# Fitting a minibinder to serine acetyltransferase

The binder covers a patch of bacterial serine acetyltransferase made of short strands and their neighboring loops. The surface is a mix of aromatic rings, small hydrophobic side chains, polar groups and exposed backbone.

Target sequence: MSTNLGFTIPRHVFGPGLSIAHWGSIVVHPDVRVGKNCRIHSAVNIGVFNEKCPIIGDNVYIAPGAKLFGGIIIGNNVTIGANAVVNKDVPSNVTVGGIPAKIISENNSSGLIVKGYERACRK

Starting binder, 87 residues: MSVEERFYNLLKSLYDRYKHNISDEIKAFILNQMVFTQIYIEYGASEKDGRLMIKNVIKVAVRNILRYGIDPEVDRIMIEKLESFLN

Modelled complex:
């Protein structure tokens, strides 16, 4: 009987202060890089497209069901809304949502990330 | 038929055939991966991108079946079909 219950999330993808609200069905390609204090929810996929993976900044909140892929750059303090499909760069300090994702608010992620790197979360 | 379309069909067949023999966690996982695979199809992923995505999904799928499985014979069949898909 196999006991190989490896991590859902590759070890070197996320920086310090990762908060995972629900482990379940999260799939992240091992070449993805994510900064500090990420909050990630269930049913999120972060994948390769055109042989490139997303590079994601600090203090990013990723709501349930979001799909991120390709060689995109996601800035700092970004909120990614539920079920959003993100295939283009996202500037810092915004909220994106929809399919494909568009900026829907200039609100940042400061109220949605878990404290752990409070100094890192401040501008 | 693209590799992504074939993978979508595999996921759908596993769900449809075994939905009464798998946990809610595995059902939700399969349905979510059908959504992600459909996105790759709609955005015109190359075969190479599709194979890379599918390889990663299969690794996580097998781990989830080992963790949340409730029917050892169905678990074994699903794992065999998933692990052989890219051969």

The binder meets this patch mainly with its second and third helices. Each variant is built on the running best and compared with it. All structures and binding outcomes here come from computation, not experiment.

## L52I

Does L52I raise, lower or preserve binding?

Prediction: it raises binding. In the binder's third helix, leucine and isoleucine both rest against the target's Val48, while binder Asn56 loses a hydrogen bond to the backbone of target Val28. These contacts don't explain the gain. The variant becomes the running best.

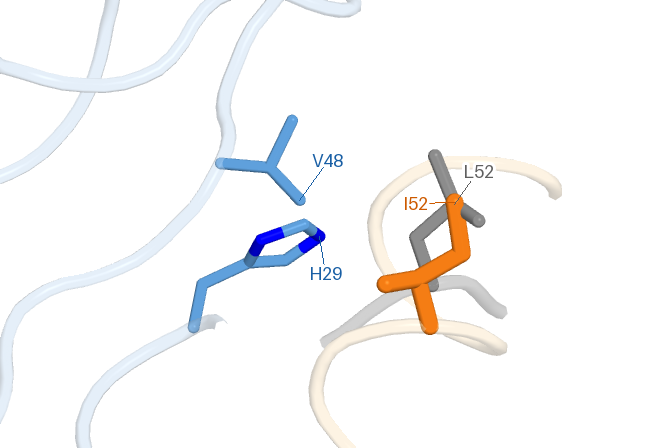
L52I beside target His29 and Val48, with the old side chain gray, the new one orange and target residues blue. Dashes in these pictures mark polar contacts in a single prediction; the discussion ignores those that don't recur across predictions.

## V3I, N56E and R67E

Is this variant likely to gain or lose affinity?

Prediction: likely to gain. Binder Asn56 only grazes target Val27, His29 and Pro30, whereas Glu56 settles against Pro30. Binder Met53 also picks up target His29 and Gly47, and binder Asp49 picks up Val48. Binder positions 3 and 67 make no lasting contact before or after. The third helix may sit more snugly, but no single change can take the credit. All three carry forward.

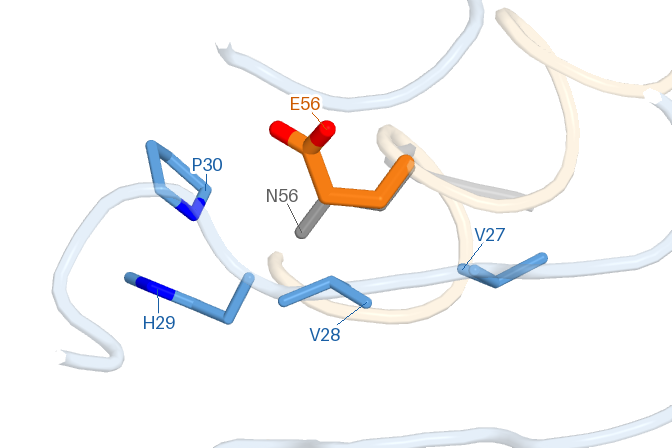
N56E with target Val27, Val28, His29 and Pro30.

## Q33I, Y43R and V60K

Would I regret ordering this combination?

Prediction: probably, as binding gets much worse. The variant has no reliable placement, so only the old contacts offer clues. Binder Gln33 hydrogen-bonds to target Asn45, which isoleucine's side chain cannot do. Binder Tyr43 covers target Phe49, Phe69 and Val85, and binder Val60 meets Thr8 and Val27. Putting charges on those largely nonpolar spots may add to the cost.

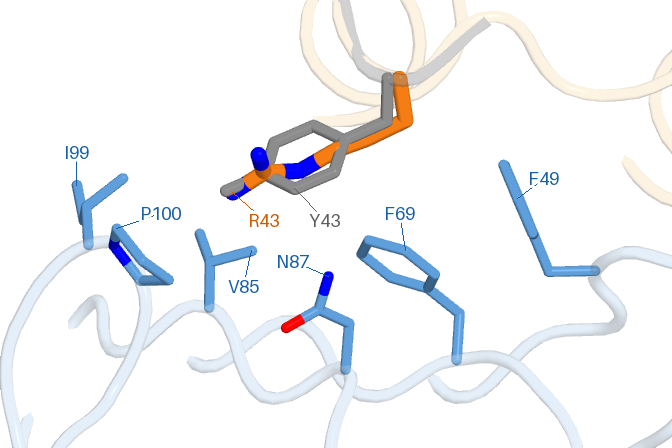
Y43R, laid onto the earlier design's pose, near target Phe49, Phe69 and Val85.

## D49Q, I52L and R63T

Do these changes raise, lower or preserve binding?

Prediction: they lower it sharply, and no dependable pose emerges. In the running best, binder Asp49 touches target Val48 and Phe49 and hydrogen-bonds to the backbone of Asn50 and Glu51. Longer, neutral glutamine might fit that loop poorly. But binder Ile52, against target His29 and Val48, and Arg63, which skims the target's N-terminal segment, change too, so the cause stays open.

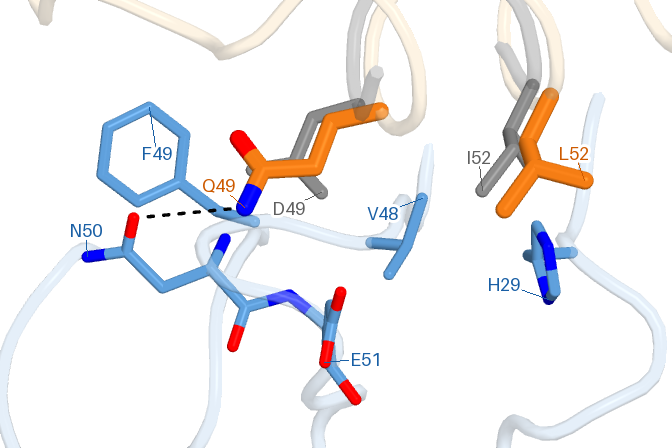
D49Q and I52L with target His29, Val48, Phe49, Asn50 and Glu51.

## F36Y, I52V and M53K

Should this variant gain or lose affinity?

Prediction: likely to lose a great deal. Its position on the target is uncertain. Beforehand, binder Phe36 lies against target Asn45 and Lys67, while binder Ile52 and Met53 share His29 and Val48, with Met53 also reaching Gly47. An added hydroxyl, a shorter side chain or a new charge could each disturb that fit.

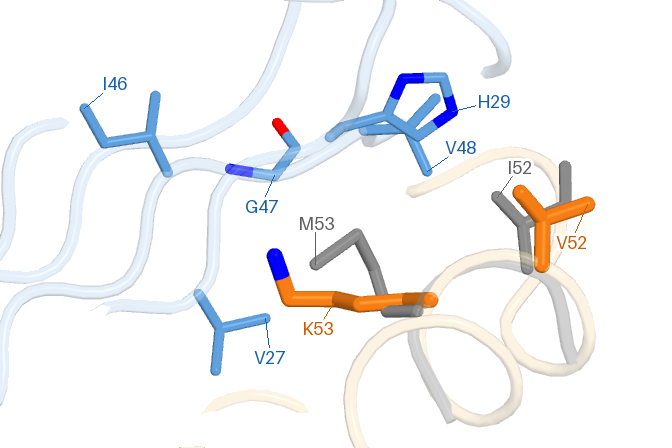
M53K and I52V, laid onto the earlier design's pose, near target His29, Gly47 and Val48.

## F36W

Is F36W an order I'd regret?

Prediction: no, it improves binding. In the binder's second helix, tryptophan keeps phenylalanine's contacts with target Asn45 and Lys67 and extends to Gly47 and Phe69. Glycine has no side chain, so it plausibly leaves room for the broader ring to lie across the strands and meet an aromatic partner. This is the new running best.

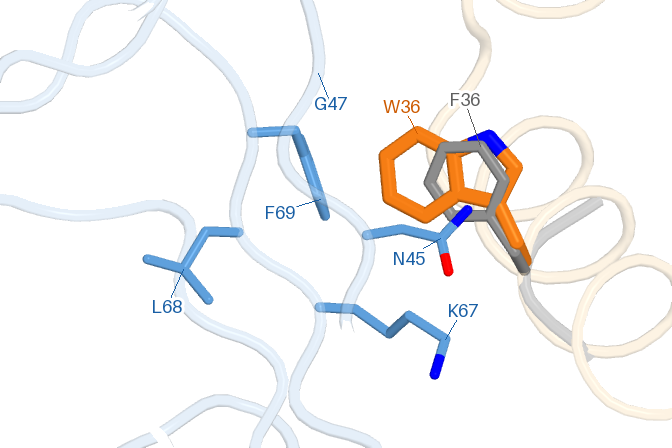
F36W with target Asn45, Gly47, Lys67 and Phe69.

## A45M

Will A45M raise, lower or preserve binding?

Prediction: it lowers binding. In the loop between the binder's contacting helices, methionine touches target Phe49 just as alanine does. Binder Asp49 adds a contact with target Glu51, but binder Ile39 and Tyr43 lose Val85, and Ile52 loses Val48. The extra bulk may nudge both helices out of place. Alanine stays.

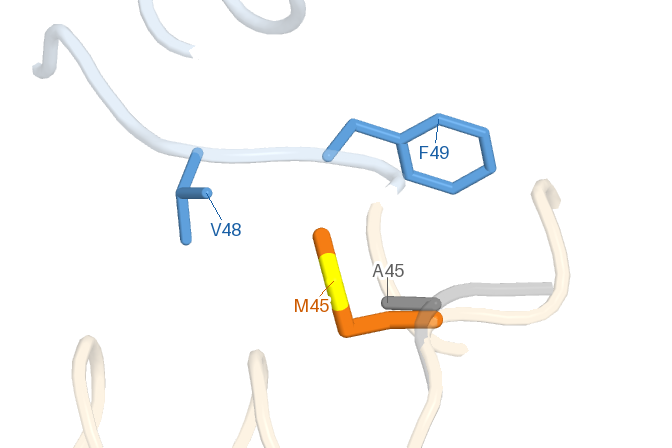
A45M beside target Val48 and Phe49.

## F29Y, W36F and I39F

Is affinity likely to rise or fall with this trio?

Prediction: likely to fall steeply. Binder Tyr29 keeps phenylalanine's contacts with target Ser25 and Val27. Binder Phe36, however, gives up target Gly47 and Phe69, and binder Phe39 trades Lys67 and Phe69 for Ile99 while keeping Val85. Both positions letting go of target Phe69 is a plausible cause.

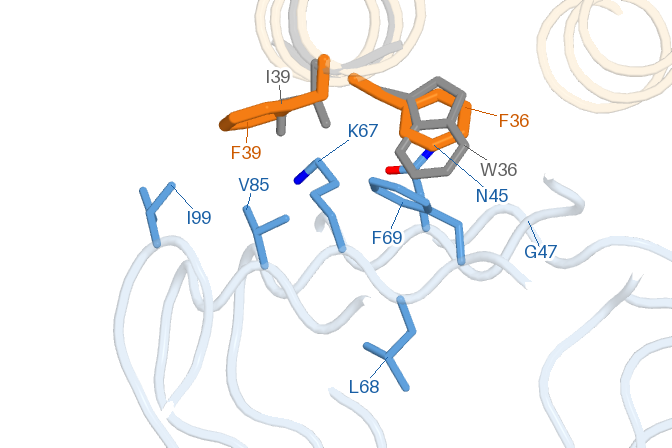
W36F and I39F with target Gly47, Lys67, Phe69, Val85 and Ile99.

## Q33E, M53T and E56I

Would ordering this variant be a mistake, binding-wise?

Prediction: not really, as binding is about unchanged. Binder Glu33 keeps glutamine's hydrogen bond to target Asn45. Binder Thr53 loses methionine's reach to target His29 and Gly47 and only brushes Val48, which binder Ile52 also loses. Binder Ile56 moves from target Pro30 to Val27 and His29, perhaps compensating. The running best stays.

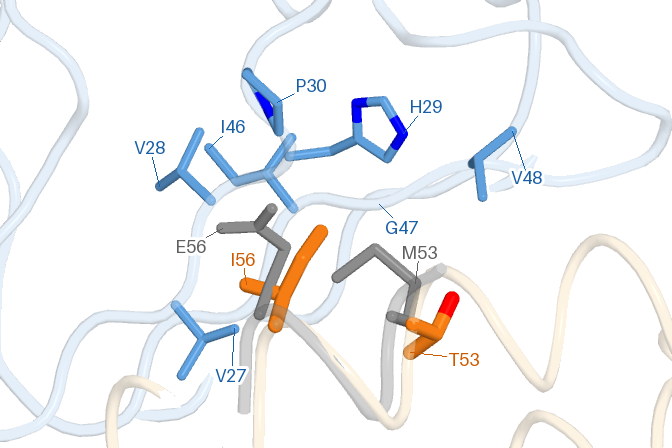
E56I and M53T with target Val27, His29, Pro30, Gly47 and Val48.

## Q33L

Does Q33L raise, lower or preserve binding?

Prediction: it lowers binding greatly. Binder Leu33 cannot make glutamine's hydrogen bond to target Asn45 and merely grazes Val27. Binder Trp36 gains target Ile46, but Phe29 loses Val27, and Met53 loses His29 and Gly47. Together with the glutamate and isoleucine variants, this suggests that position 33 needs a polar partner for Asn45.

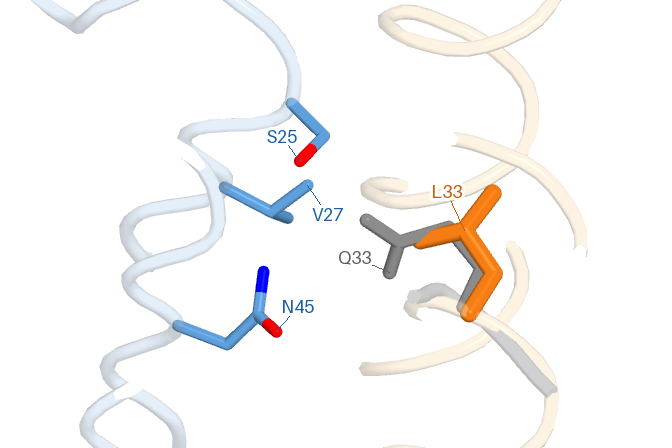
Q33L near target Ser25, Val27 and Asn45.

## I52L

Is I52L likely to gain or lose affinity?

Prediction: likely neither; affinity probably holds. Binder Leu52 keeps target Val48 but loses His29. Binder Asp49 slips off target Val48 and Met53 off His29 and Gly47, while Trp36 gains Ile46. Isoleucine's earlier predicted advantage seems to depend on its surroundings, though it stays in the running best.

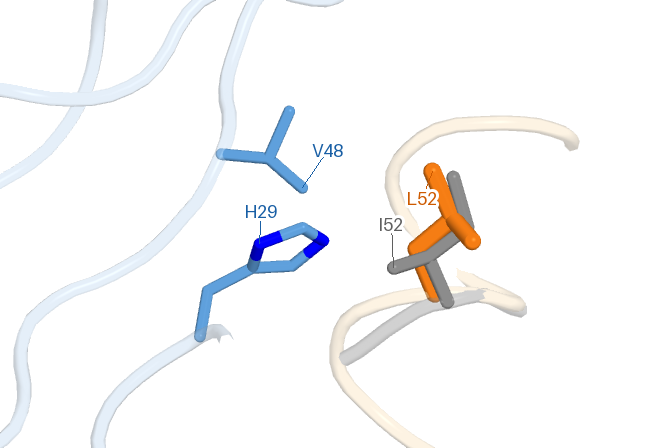
I52L beside target His29 and Val48.

## Y43R, N64L and E67Q

Would I regret ordering these three changes?

Prediction: probably, since binding gets worse. Binder Arg43 still meets target Phe49 and Phe69 but loses tyrosine's contact with Val85. Binder Leu64 drops asparagine's hydrogen bond to the backbone of target Gly24, and binder position 67 loses a faint touch on Leu5. Binder Ile39 and Ile52 also lose target Val85 and Val48, respectively. The cost may be shared.

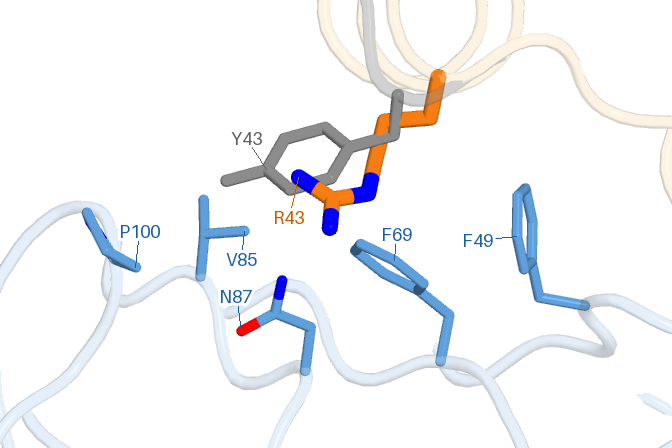
Y43R with target Phe49, Phe69 and Val85.

## N32M

Does binding rise, fall or hold with N32M?

Prediction: it falls. From the second helix, binder Asn32 hydrogen-bonds to target Asn45, Lys67 and the backbone of Ala43. Methionine still touches Ala43 but makes none of those bonds. An amide can both donate and accept hydrogen bonds, which probably suits this polar spot better.

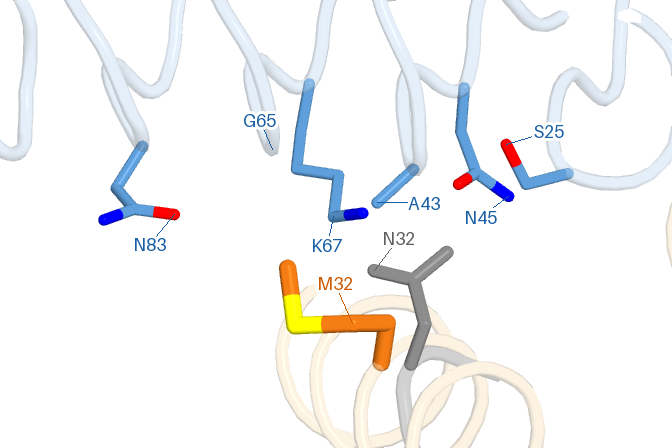
N32M among target Ala43, Asn45 and Lys67.

## F29Y, V60Y and N64Y

Is this variant likely to gain or lose affinity?

Prediction: likely to lose. Binder Tyr29 keeps target Ser25 but loses Val27, while binder Tyr60 retains valine's partners, Thr8 and Val27. Binder Tyr64 stays against target Gly24, its hydrogen bond shifting to the backbone of Ser25. Binder Glu56 loses target Pro30. The larger side chains may crowd this end of the interface.

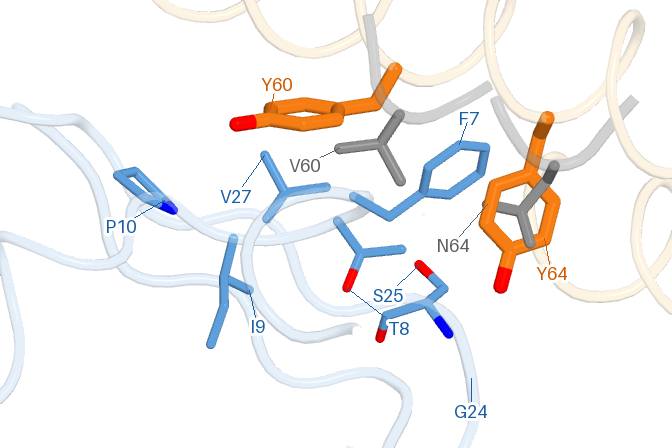
V60Y and N64Y with target Thr8, Gly24, Ser25 and Val27.

## N64R

Is N64R something I'd regret ordering?

Prediction: not really; binding barely changes. Like asparagine, binder Arg64 rests against target Gly24 and hydrogen-bonds to its backbone, and it also reaches Ser25. Either hydrogen-bond donor seems to serve here. The running best keeps asparagine.

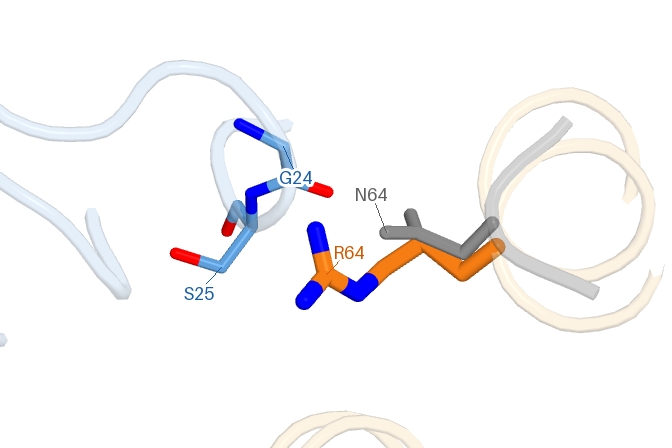
N64R beside target Gly24 and Ser25.

## W36A

Does W36A raise, lower or preserve binding?

Prediction: it lowers binding sharply. Binder Ala36 keeps target Lys67 but cannot reach Asn45, Gly47 or Phe69. A methyl group leaves most of tryptophan's footprint bare, supporting the idea that this site rewards a broad ring.

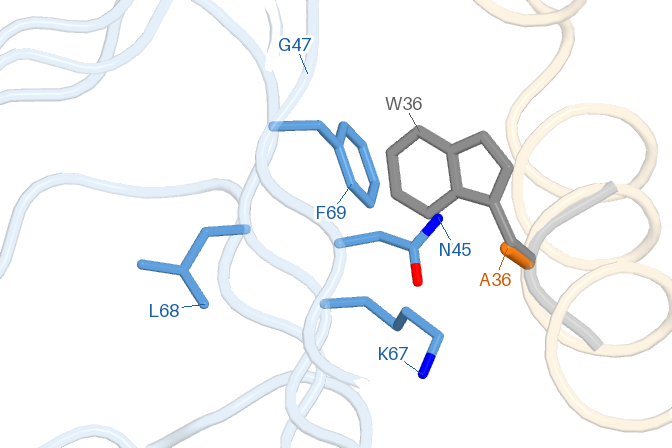
W36A with target Asn45, Gly47, Lys67 and Phe69.

## W36F, E56T and R63E

Should this combination gain or lose affinity?

Prediction: likely to lose heavily. Binder Phe36 again gives up target Gly47 and Phe69, and binder Thr56 leaves Pro30. Binder Phe29, Asp49 and Met53 lose target Ser25, Val48 and His29, respectively. Binder Glu63 keeps arginine's contact with target Phe7 and adds hydrogen bonds to Thr8, and binder Tyr40 gains Phe49, but these apparently fall short. The smaller ring is a suspect, though not tested alone here.

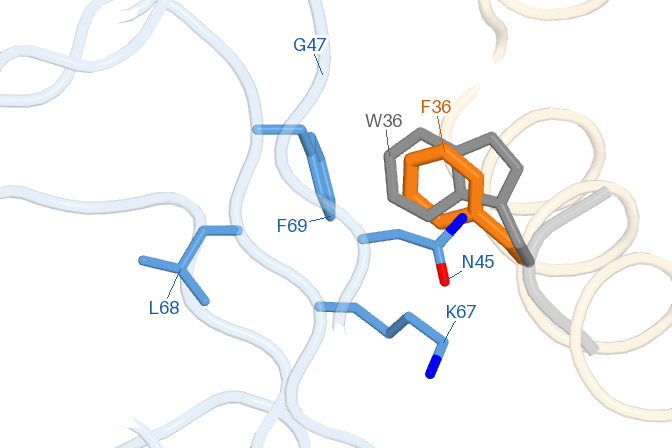
W36F with target Asn45, Gly47, Lys67 and Phe69.

## What this target wants

The best design carries V3I, F36W, L52I, N56E and R67E. It is predicted to bind far better than the start, with a confidently modelled interface.

Its sequence: MSIEERFYNLLKSLYDRYKHNISDEIKAFILNQMVWTQIYIEYGASEKDGRIMIKEVIKVAVRNILEYGIDPEVDRIMIEKLESFLN

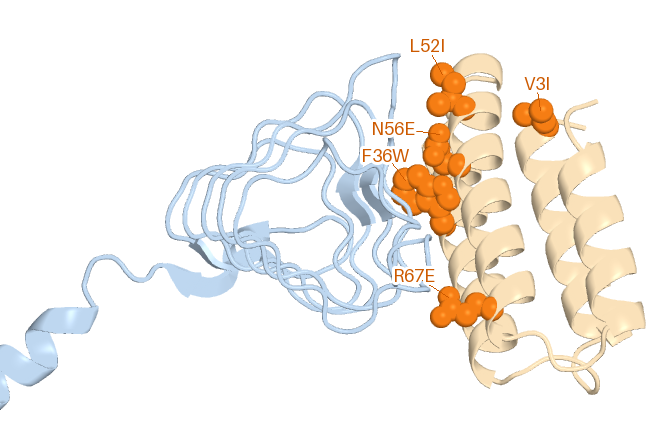
The whole complex, with the target pale blue, the binder pale orange and side chains that differ from the start as orange spheres.

The predictions favor a broad aromatic at binder position 36, with tryptophan spanning target Asn45, Gly47, Lys67 and Phe69. Beside it they favor hydrogen-bonding side chains toward target Asn45: asparagine at binder position 32, and glutamine or perhaps glutamate at 33. These positions have the clearest evidence from single changes.

Support for the rest is looser. Binder Ile39 and Tyr43 cover the hydrophobic patch around target Phe69 and Val85, while binder Phe29 and Val60 meet Val27. On the third helix, binder Asp49 grips the backbone of target Asn50 and Glu51, position 52 takes isoleucine or leucine against Val48, and position 64 takes asparagine or arginine toward Gly24.

The predictions argue against shrinking the binder's ring at 36, putting hydrophobic side chains at 32 or 33, or replacing the loop's small Ala45 with something as bulky as methionine.